Designing a minibinder for osmotically inducible protein C

The target, osmotically inducible protein C from Bacillaceae (possibly one domain of it): MNFTMNKNSFSTQLEYGELTISGDETEGFRPFQLLVSAVAVCSGSVFRQIIDKKRISYKDIHISTTVIRDQEQSNKITDITVHFQLIGMNTSEDTIKKVMELTKRNCPIVQSVKDSIRVEETFELIAE

The starting binder, 94 residues long: GNVRIERIEFEFELEDENGEVLEADVELKIIERDGRRRAAIEIELSNGITYDFDNLPAPESEEEIEEAVERAMAFVMEHKGMARPRQKRRRRRQ

The target site includes the strand running from T65 to D70, along with N75, T81, R118 and E120 in strands, F32 and Q33 in a helix, and E25, T26, R30 and Q71 in loops. All structures and binding outcomes here are model predictions, and experiments might disagree. Each mutant is built on the current lead, the best design so far, and compared with it. Replacements always refer to binder residues.

1. The starting binder has no reliable docking position, so Y51, in its fourth strand, has no definite partner. What does Y51V do? Prediction: the mutant ranks higher and becomes the current lead. The binder now docks, with V51 against target I68. A compact, β-branched side chain probably suits this strand better than a bulky ring.

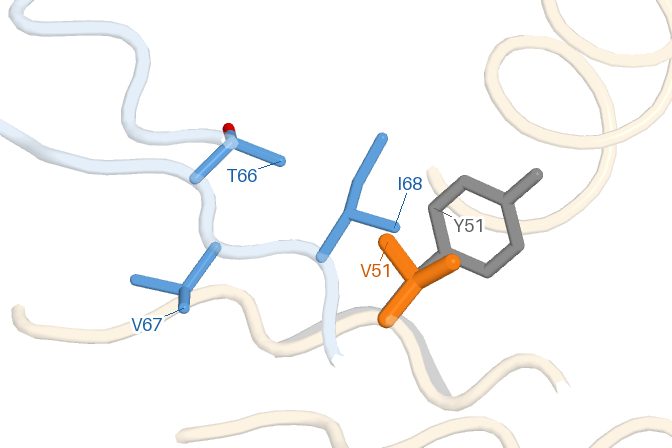
Y51V near target T66, V67 and I68, with the old side chain gray, the new one orange and target residues blue. These views use one predicted model apiece and draw its polar contacts as dashes; the text goes by what most predictions agree on, which may be fewer bonds.

2. Binder V51 touches target I68, loop residue D54 hydrogen-bonds to target Q33 and pairs backbones with T65, and A58 has no lasting contact. How does V51Y+D54P+A58P fare? Prediction: it scores below the lead and loses its defined placement. The returning tyrosine may be enough to explain this, though proline also lacks the backbone NH used in strand pairing.

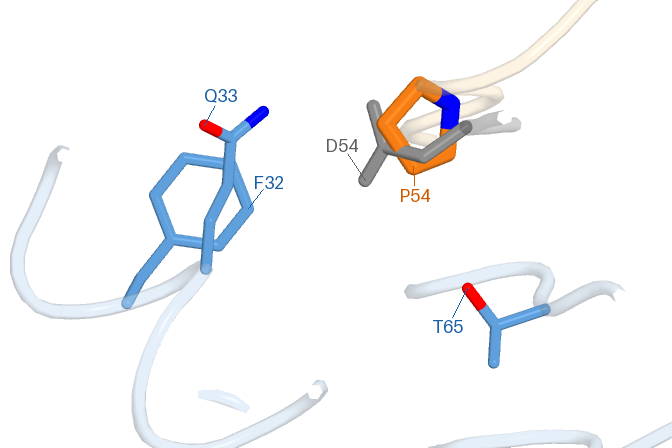
D54P near target F32, Q33 and T65.

3. F75, in the binder's first helix, rests on target T66. Is there room for F75W? Prediction: the modelled interface improves, and the mutant takes the lead. W75 keeps the T66 contact, and its broader ring may cover that surface better. Binder V3 now meets target T26 and binder R33 bonds to the backbone of target E25, while V51 eases away from I68.

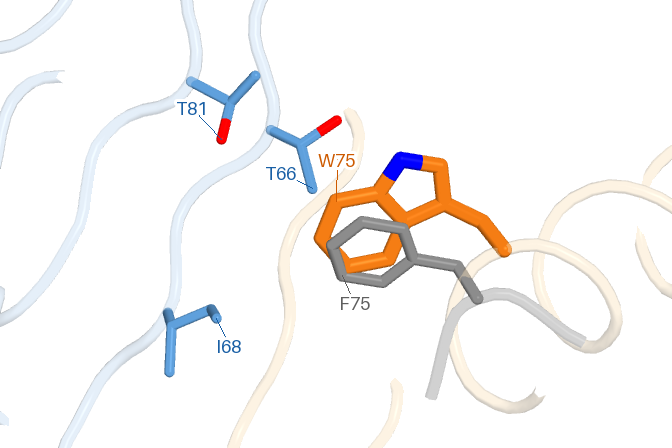
F75W near target T66, I68 and T81.

4. D52, in the binder's fourth strand, touches target F32, pairs backbones with V67 and forms a salt bridge with R69. Does D52E, with the same charge, serve equally well? Prediction: it ranks lower, with no dependable docking. Charge alone is evidently not enough, and the extra methylene probably misplaces the carboxylate.

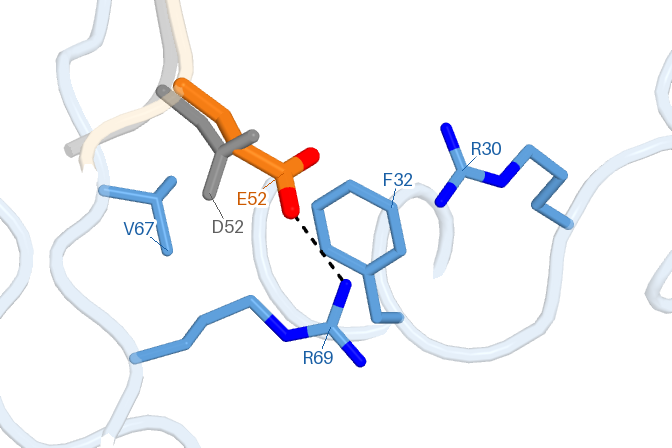
D52E near target R30, F32, V67 and R69.

5. Binder R33 bonds to the backbone of target E25, D52 engages target F32, V67 and R69, and F53 lies against target T66. What follows from R33Q+D52G+F53Y? Prediction: the modelled interface deteriorates sharply, and the binder no longer settles on the site. Glycine cannot form the salt bridge and tends to destabilize strands, making it a likely contributor, but the replacements are not separated.

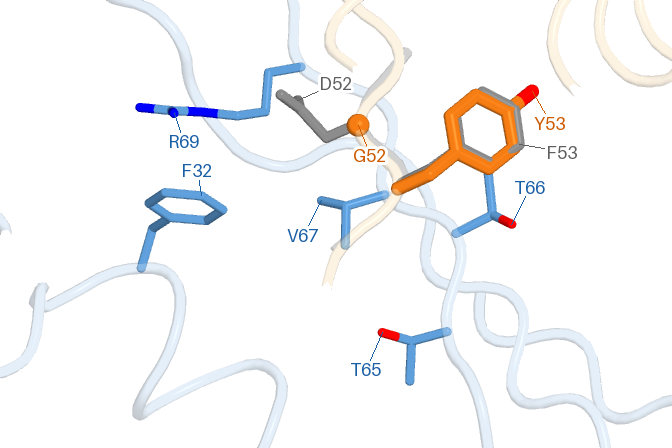
D52G and F53Y near target F32, T65, T66, V67 and R69.

6. Binder G1 and A40 have no lasting target contact, and D54 now only grazes target F32, Q33 and T65. Where does G1S+A40G+D54L land? Prediction: level with the lead, which stays. L54 lies against target F32, Q33 and V36 and pairs backbones with T65. This loop position seems to accept a hydrophobic residue, with no net benefit in this combination.

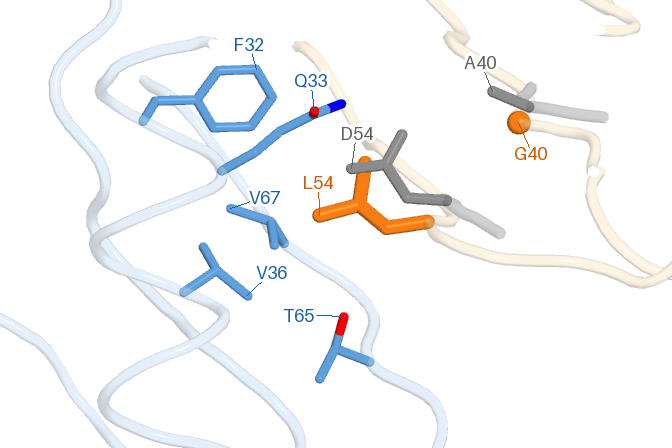
D54L and A40G, with target F32, Q33, V36, T65 and V67.

7. I31, in the binder's second strand, does not steadily reach the target. Does I31L matter? Prediction: the ranking holds, and the replacement is not kept. L31 brushes target E25 while binder R33 loses its bond to that residue's backbone, perhaps an even trade.

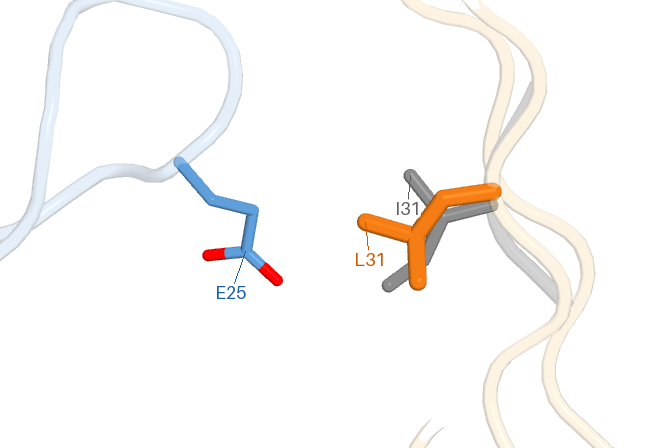
I31L near target E25.

8. V21, in the same binder strand, also has no regular partner on the target. What about V21I? Prediction: no appreciable change, so the lead stands. Isoleucine makes no contact either, and presumably suits the strand much as valine does.

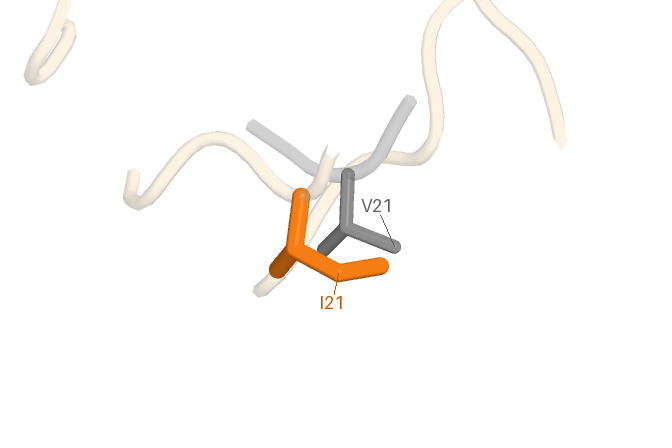
V21I, with no target residue close enough to draw.

9. Binder R33 bonds to the backbone of target E25, the backbone of I49 bonds to target Q71, and D52 bridges to target R69. How does R33E+I49V+D52E compare? Prediction: it ranks far lower and has no settled position. D52E is harmful even alone, and an acid at binder position 33 may add repulsion from target E25.

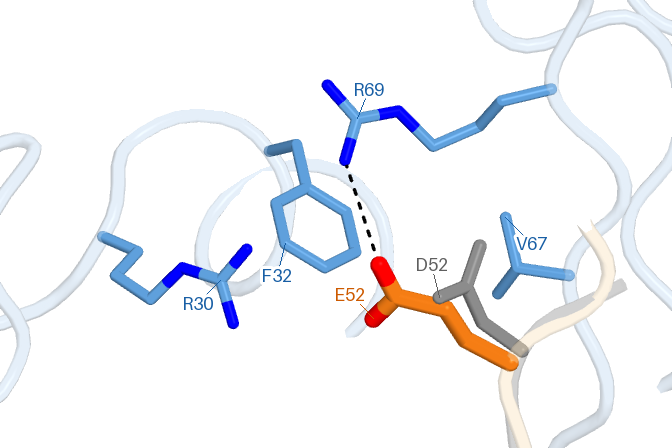
D52E near target R30, F32, V67 and R69.

10. Neither N55, in a binder loop, nor R90, in its fifth strand, holds a target contact. Can N55G+R90M make a difference? Prediction: the mutant scores above the lead and replaces it. Both positions still lack contacts, but binder D54 now leans on target Q33, and binder R33 lets go of E25. Glycine might relax the loop, although the contacts do not clearly explain the gain or assign it to either replacement.

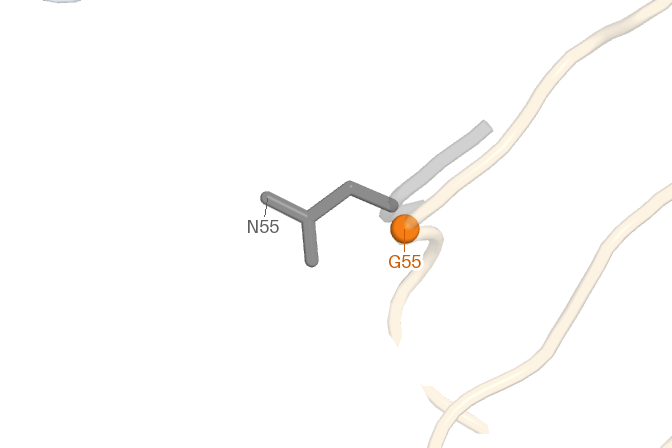
N55G, with no target residue close enough to draw.

11. T50, in the binder's fourth strand, pairs backbones with target R69, lies against it and hydrogen-bonds to Q71. What is the effect of T50I? Prediction: it ranks about the same and is set aside. I50 keeps the pairing and touches both residues, while binder E44 picks up a bond to Q71. Binder L45 loses its backbone bond to Q71, and I5 leaves target E25 and T26, so gains and losses may cancel.

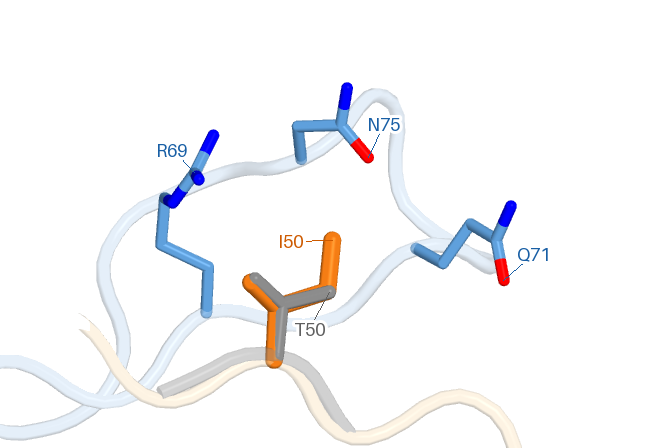
T50I near target R69, Q71 and N75.

12. Binder V51 skims target T66, V67 and I68, D52 holds F32, V67 and R69, and W75 now covers both T66 and I68. What happens with V51Q+D52Y+W75S? Prediction: the mutant falls far below the lead, and docking becomes uncertain. It removes an acid and a large hydrophobic surface together, and either loss could contribute.

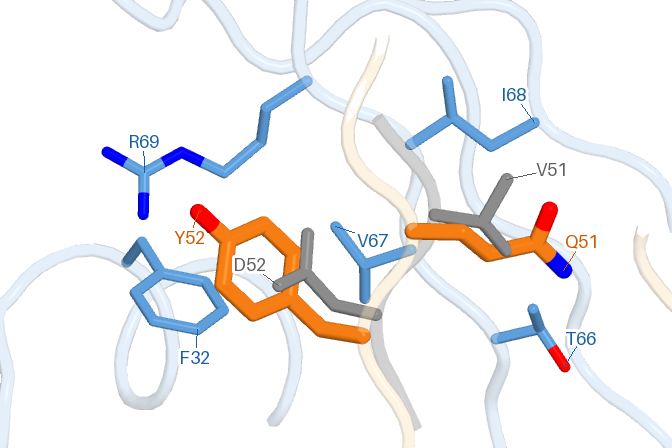
D52Y and V51Q near target F32, T66, V67, I68 and R69.

13. E62, in the binder's first helix, has no lasting target contact. Does shortening it with E62D register? Prediction: the ranking is essentially unchanged, and E62 stays. The aspartate has no partner either, which likely explains why length matters less here than at binder position 52.

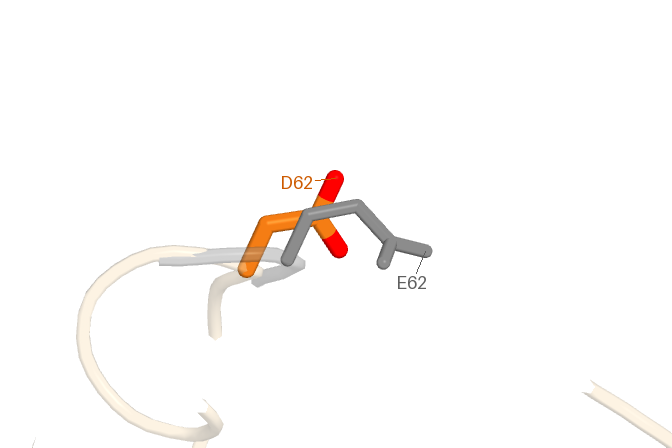
E62D, with no target residue close enough to draw.

14. Binder K29 forms a salt bridge with target E25 near the like-charged R30, E42 bridges to target R69, and the backbone of I49 bonds to target Q71. How does K29R+E42Q+I49L do? Prediction: it ties with the lead and is not adopted. R29 behaves like the lysine, while Q42 gives up its salt bridge. L49 keeps its bond and reaches target I68, and binder D54 bridges to target R30, possibly compensating.

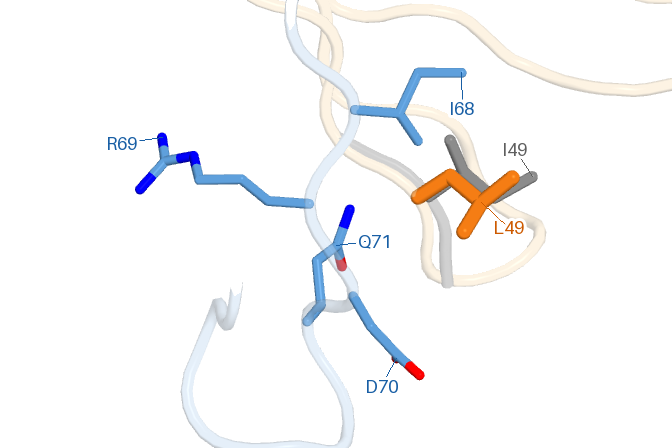
I49L near target I68, R69, D70 and Q71.

15. Binder I31 has no steady contact, T50 engages target R69 and Q71, and K80, in the first helix, just reaches target I68. What comes of I31L+T50I+K80L? Prediction: the modelled interface improves, giving a new lead. L31 rests on target E25, I50 lies against R69 and Q71, and L80 still only grazes I68. Binder E44 gains a bond to Q71 as L45 and I49 lose theirs, and I5 leaves E25. I31L and T50I were each neutral in earlier mutants, so the benefit may depend on the combination.

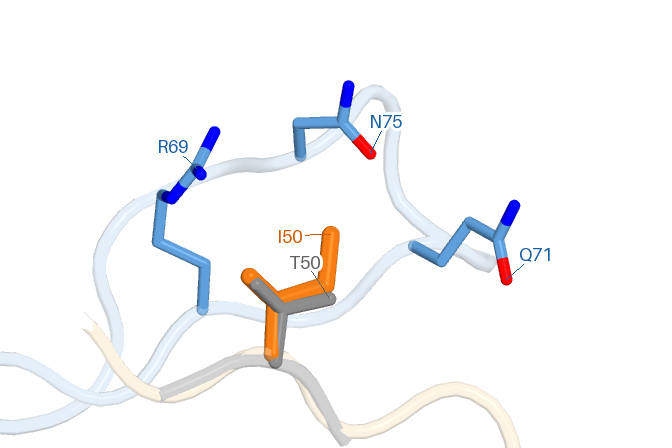
T50I near target R69, Q71 and N75.

16. Binder E42 bridges to target R69, V51 lightly touches target T66, V67 and I68, and D54 bonds to and leans on target Q33. How does E42D+V51M+D54E rank? Prediction: far lower, although it still docks. M51 meets I68, binder I5 returns to target E25, and E54 keeps the Q33 bond while adding contact with F32 and a salt bridge to R30. D42 no longer reaches R69, but the mutant with E42Q tolerates losing that bridge, so the longer, unbranched methionine is also a suspect.

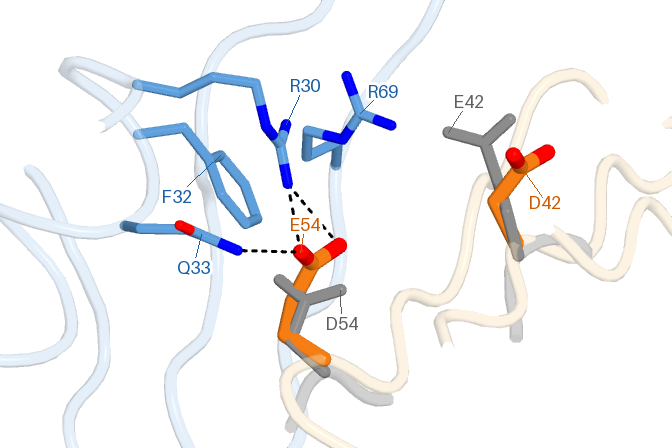
D54E and E42D near target R30, F32, Q33 and R69.

17. Binder I50 pairs backbones with target R69 and lies against R69 and Q71. What does I50F bring? Prediction: the mutant scores below the lead. F50 keeps those contacts and binder I49 meets target D70, but binder E44 loses its bond to Q71. The ring may crowd a spot that accommodates the smaller threonine and isoleucine.

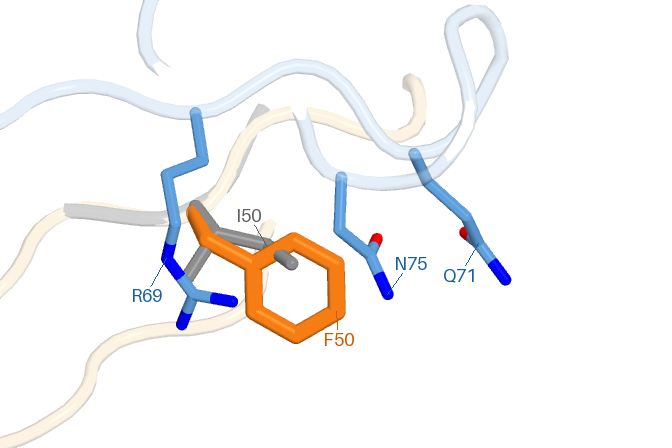
I50F near target R69, Q71 and N75.

18. Binder L80 sits at the fringe of target I68. Does L80R shift anything? Prediction: the ranking stays level, and the lead is retained. R80 has no steady contact, suggesting that the leucine's light touch contributes little.

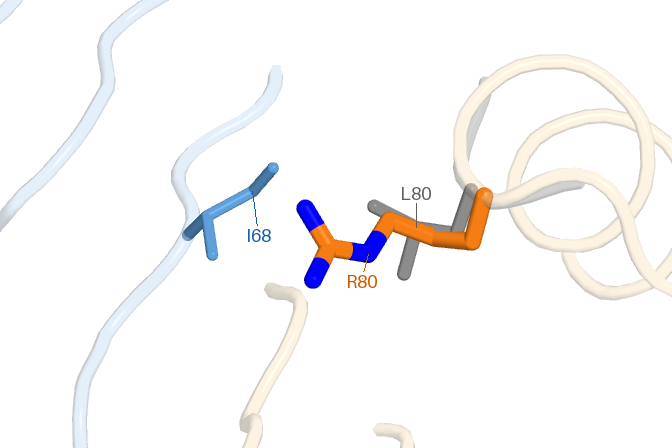
L80R near target I68.

19. R4, in the binder's first strand, has no regular target contact. And R4K? Prediction: it scores on a par with the lead and is not kept. K4 preserves the charge and likewise has no partner. Binder R33 gains a bond to the backbone of target T26, with no evident benefit.

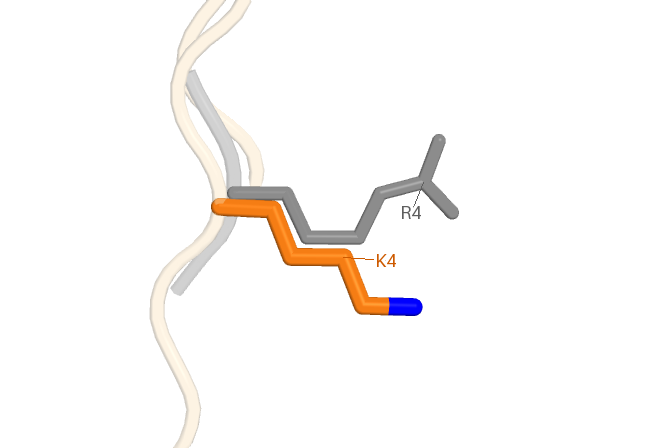
R4K, with no target residue close enough to draw.

The best design is mutant 15, carrying I31L+T50I+Y51V+N55G+F75W+K80L+R90M. It ranks far higher than the start, and its interface is predicted with confidence.

Its sequence: GNVRIERIEFEFELEDENGEVLEADVELKILERDGRRRAAIEIELSNGIIVDFDGLPAPESEEEIEEAVERAMAWVMEHLGMARPRQKRMRRRQ

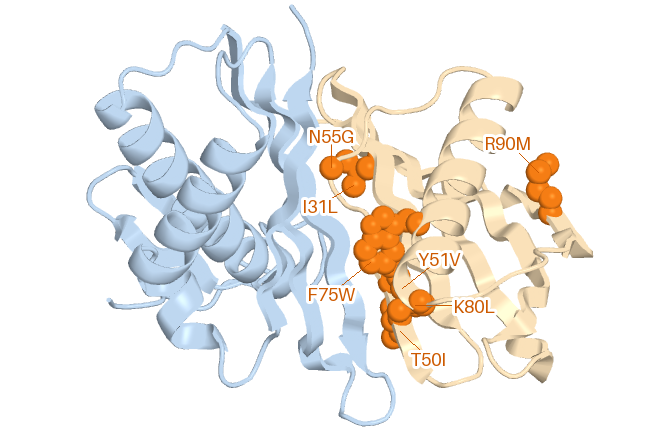
The final complex, with the target pale blue, the binder pale orange and side chains that differ from the start as orange spheres.

The predictions favor a binder that lays a strand alongside the target's, with binder G48, I50 and D52 pairing backbones with target Q71, R69 and V67. Position 52 is best as aspartate, which touches target F32 and bridges to R69. Position 51 does best with a compact valine, and position 50 takes isoleucine or threonine. Tryptophan is favored at 75, covering target T66 and I68, while binder F53 also rests on T66.

Around this core, binder E42 and E44 offer acids to target R69 and Q71, K29 and L31 meet target E25, V3 touches T26, and D54 bonds to Q33. Positions 29, 31, 42 and 54 accept some variation, at least in the combinations tried. The predictions argue against aromatic rings at 50 or 51 and against replacing D52, even with glutamate. Conservative swaps away from the interface change little, and extra contacts alone do not assure stronger predicted binding.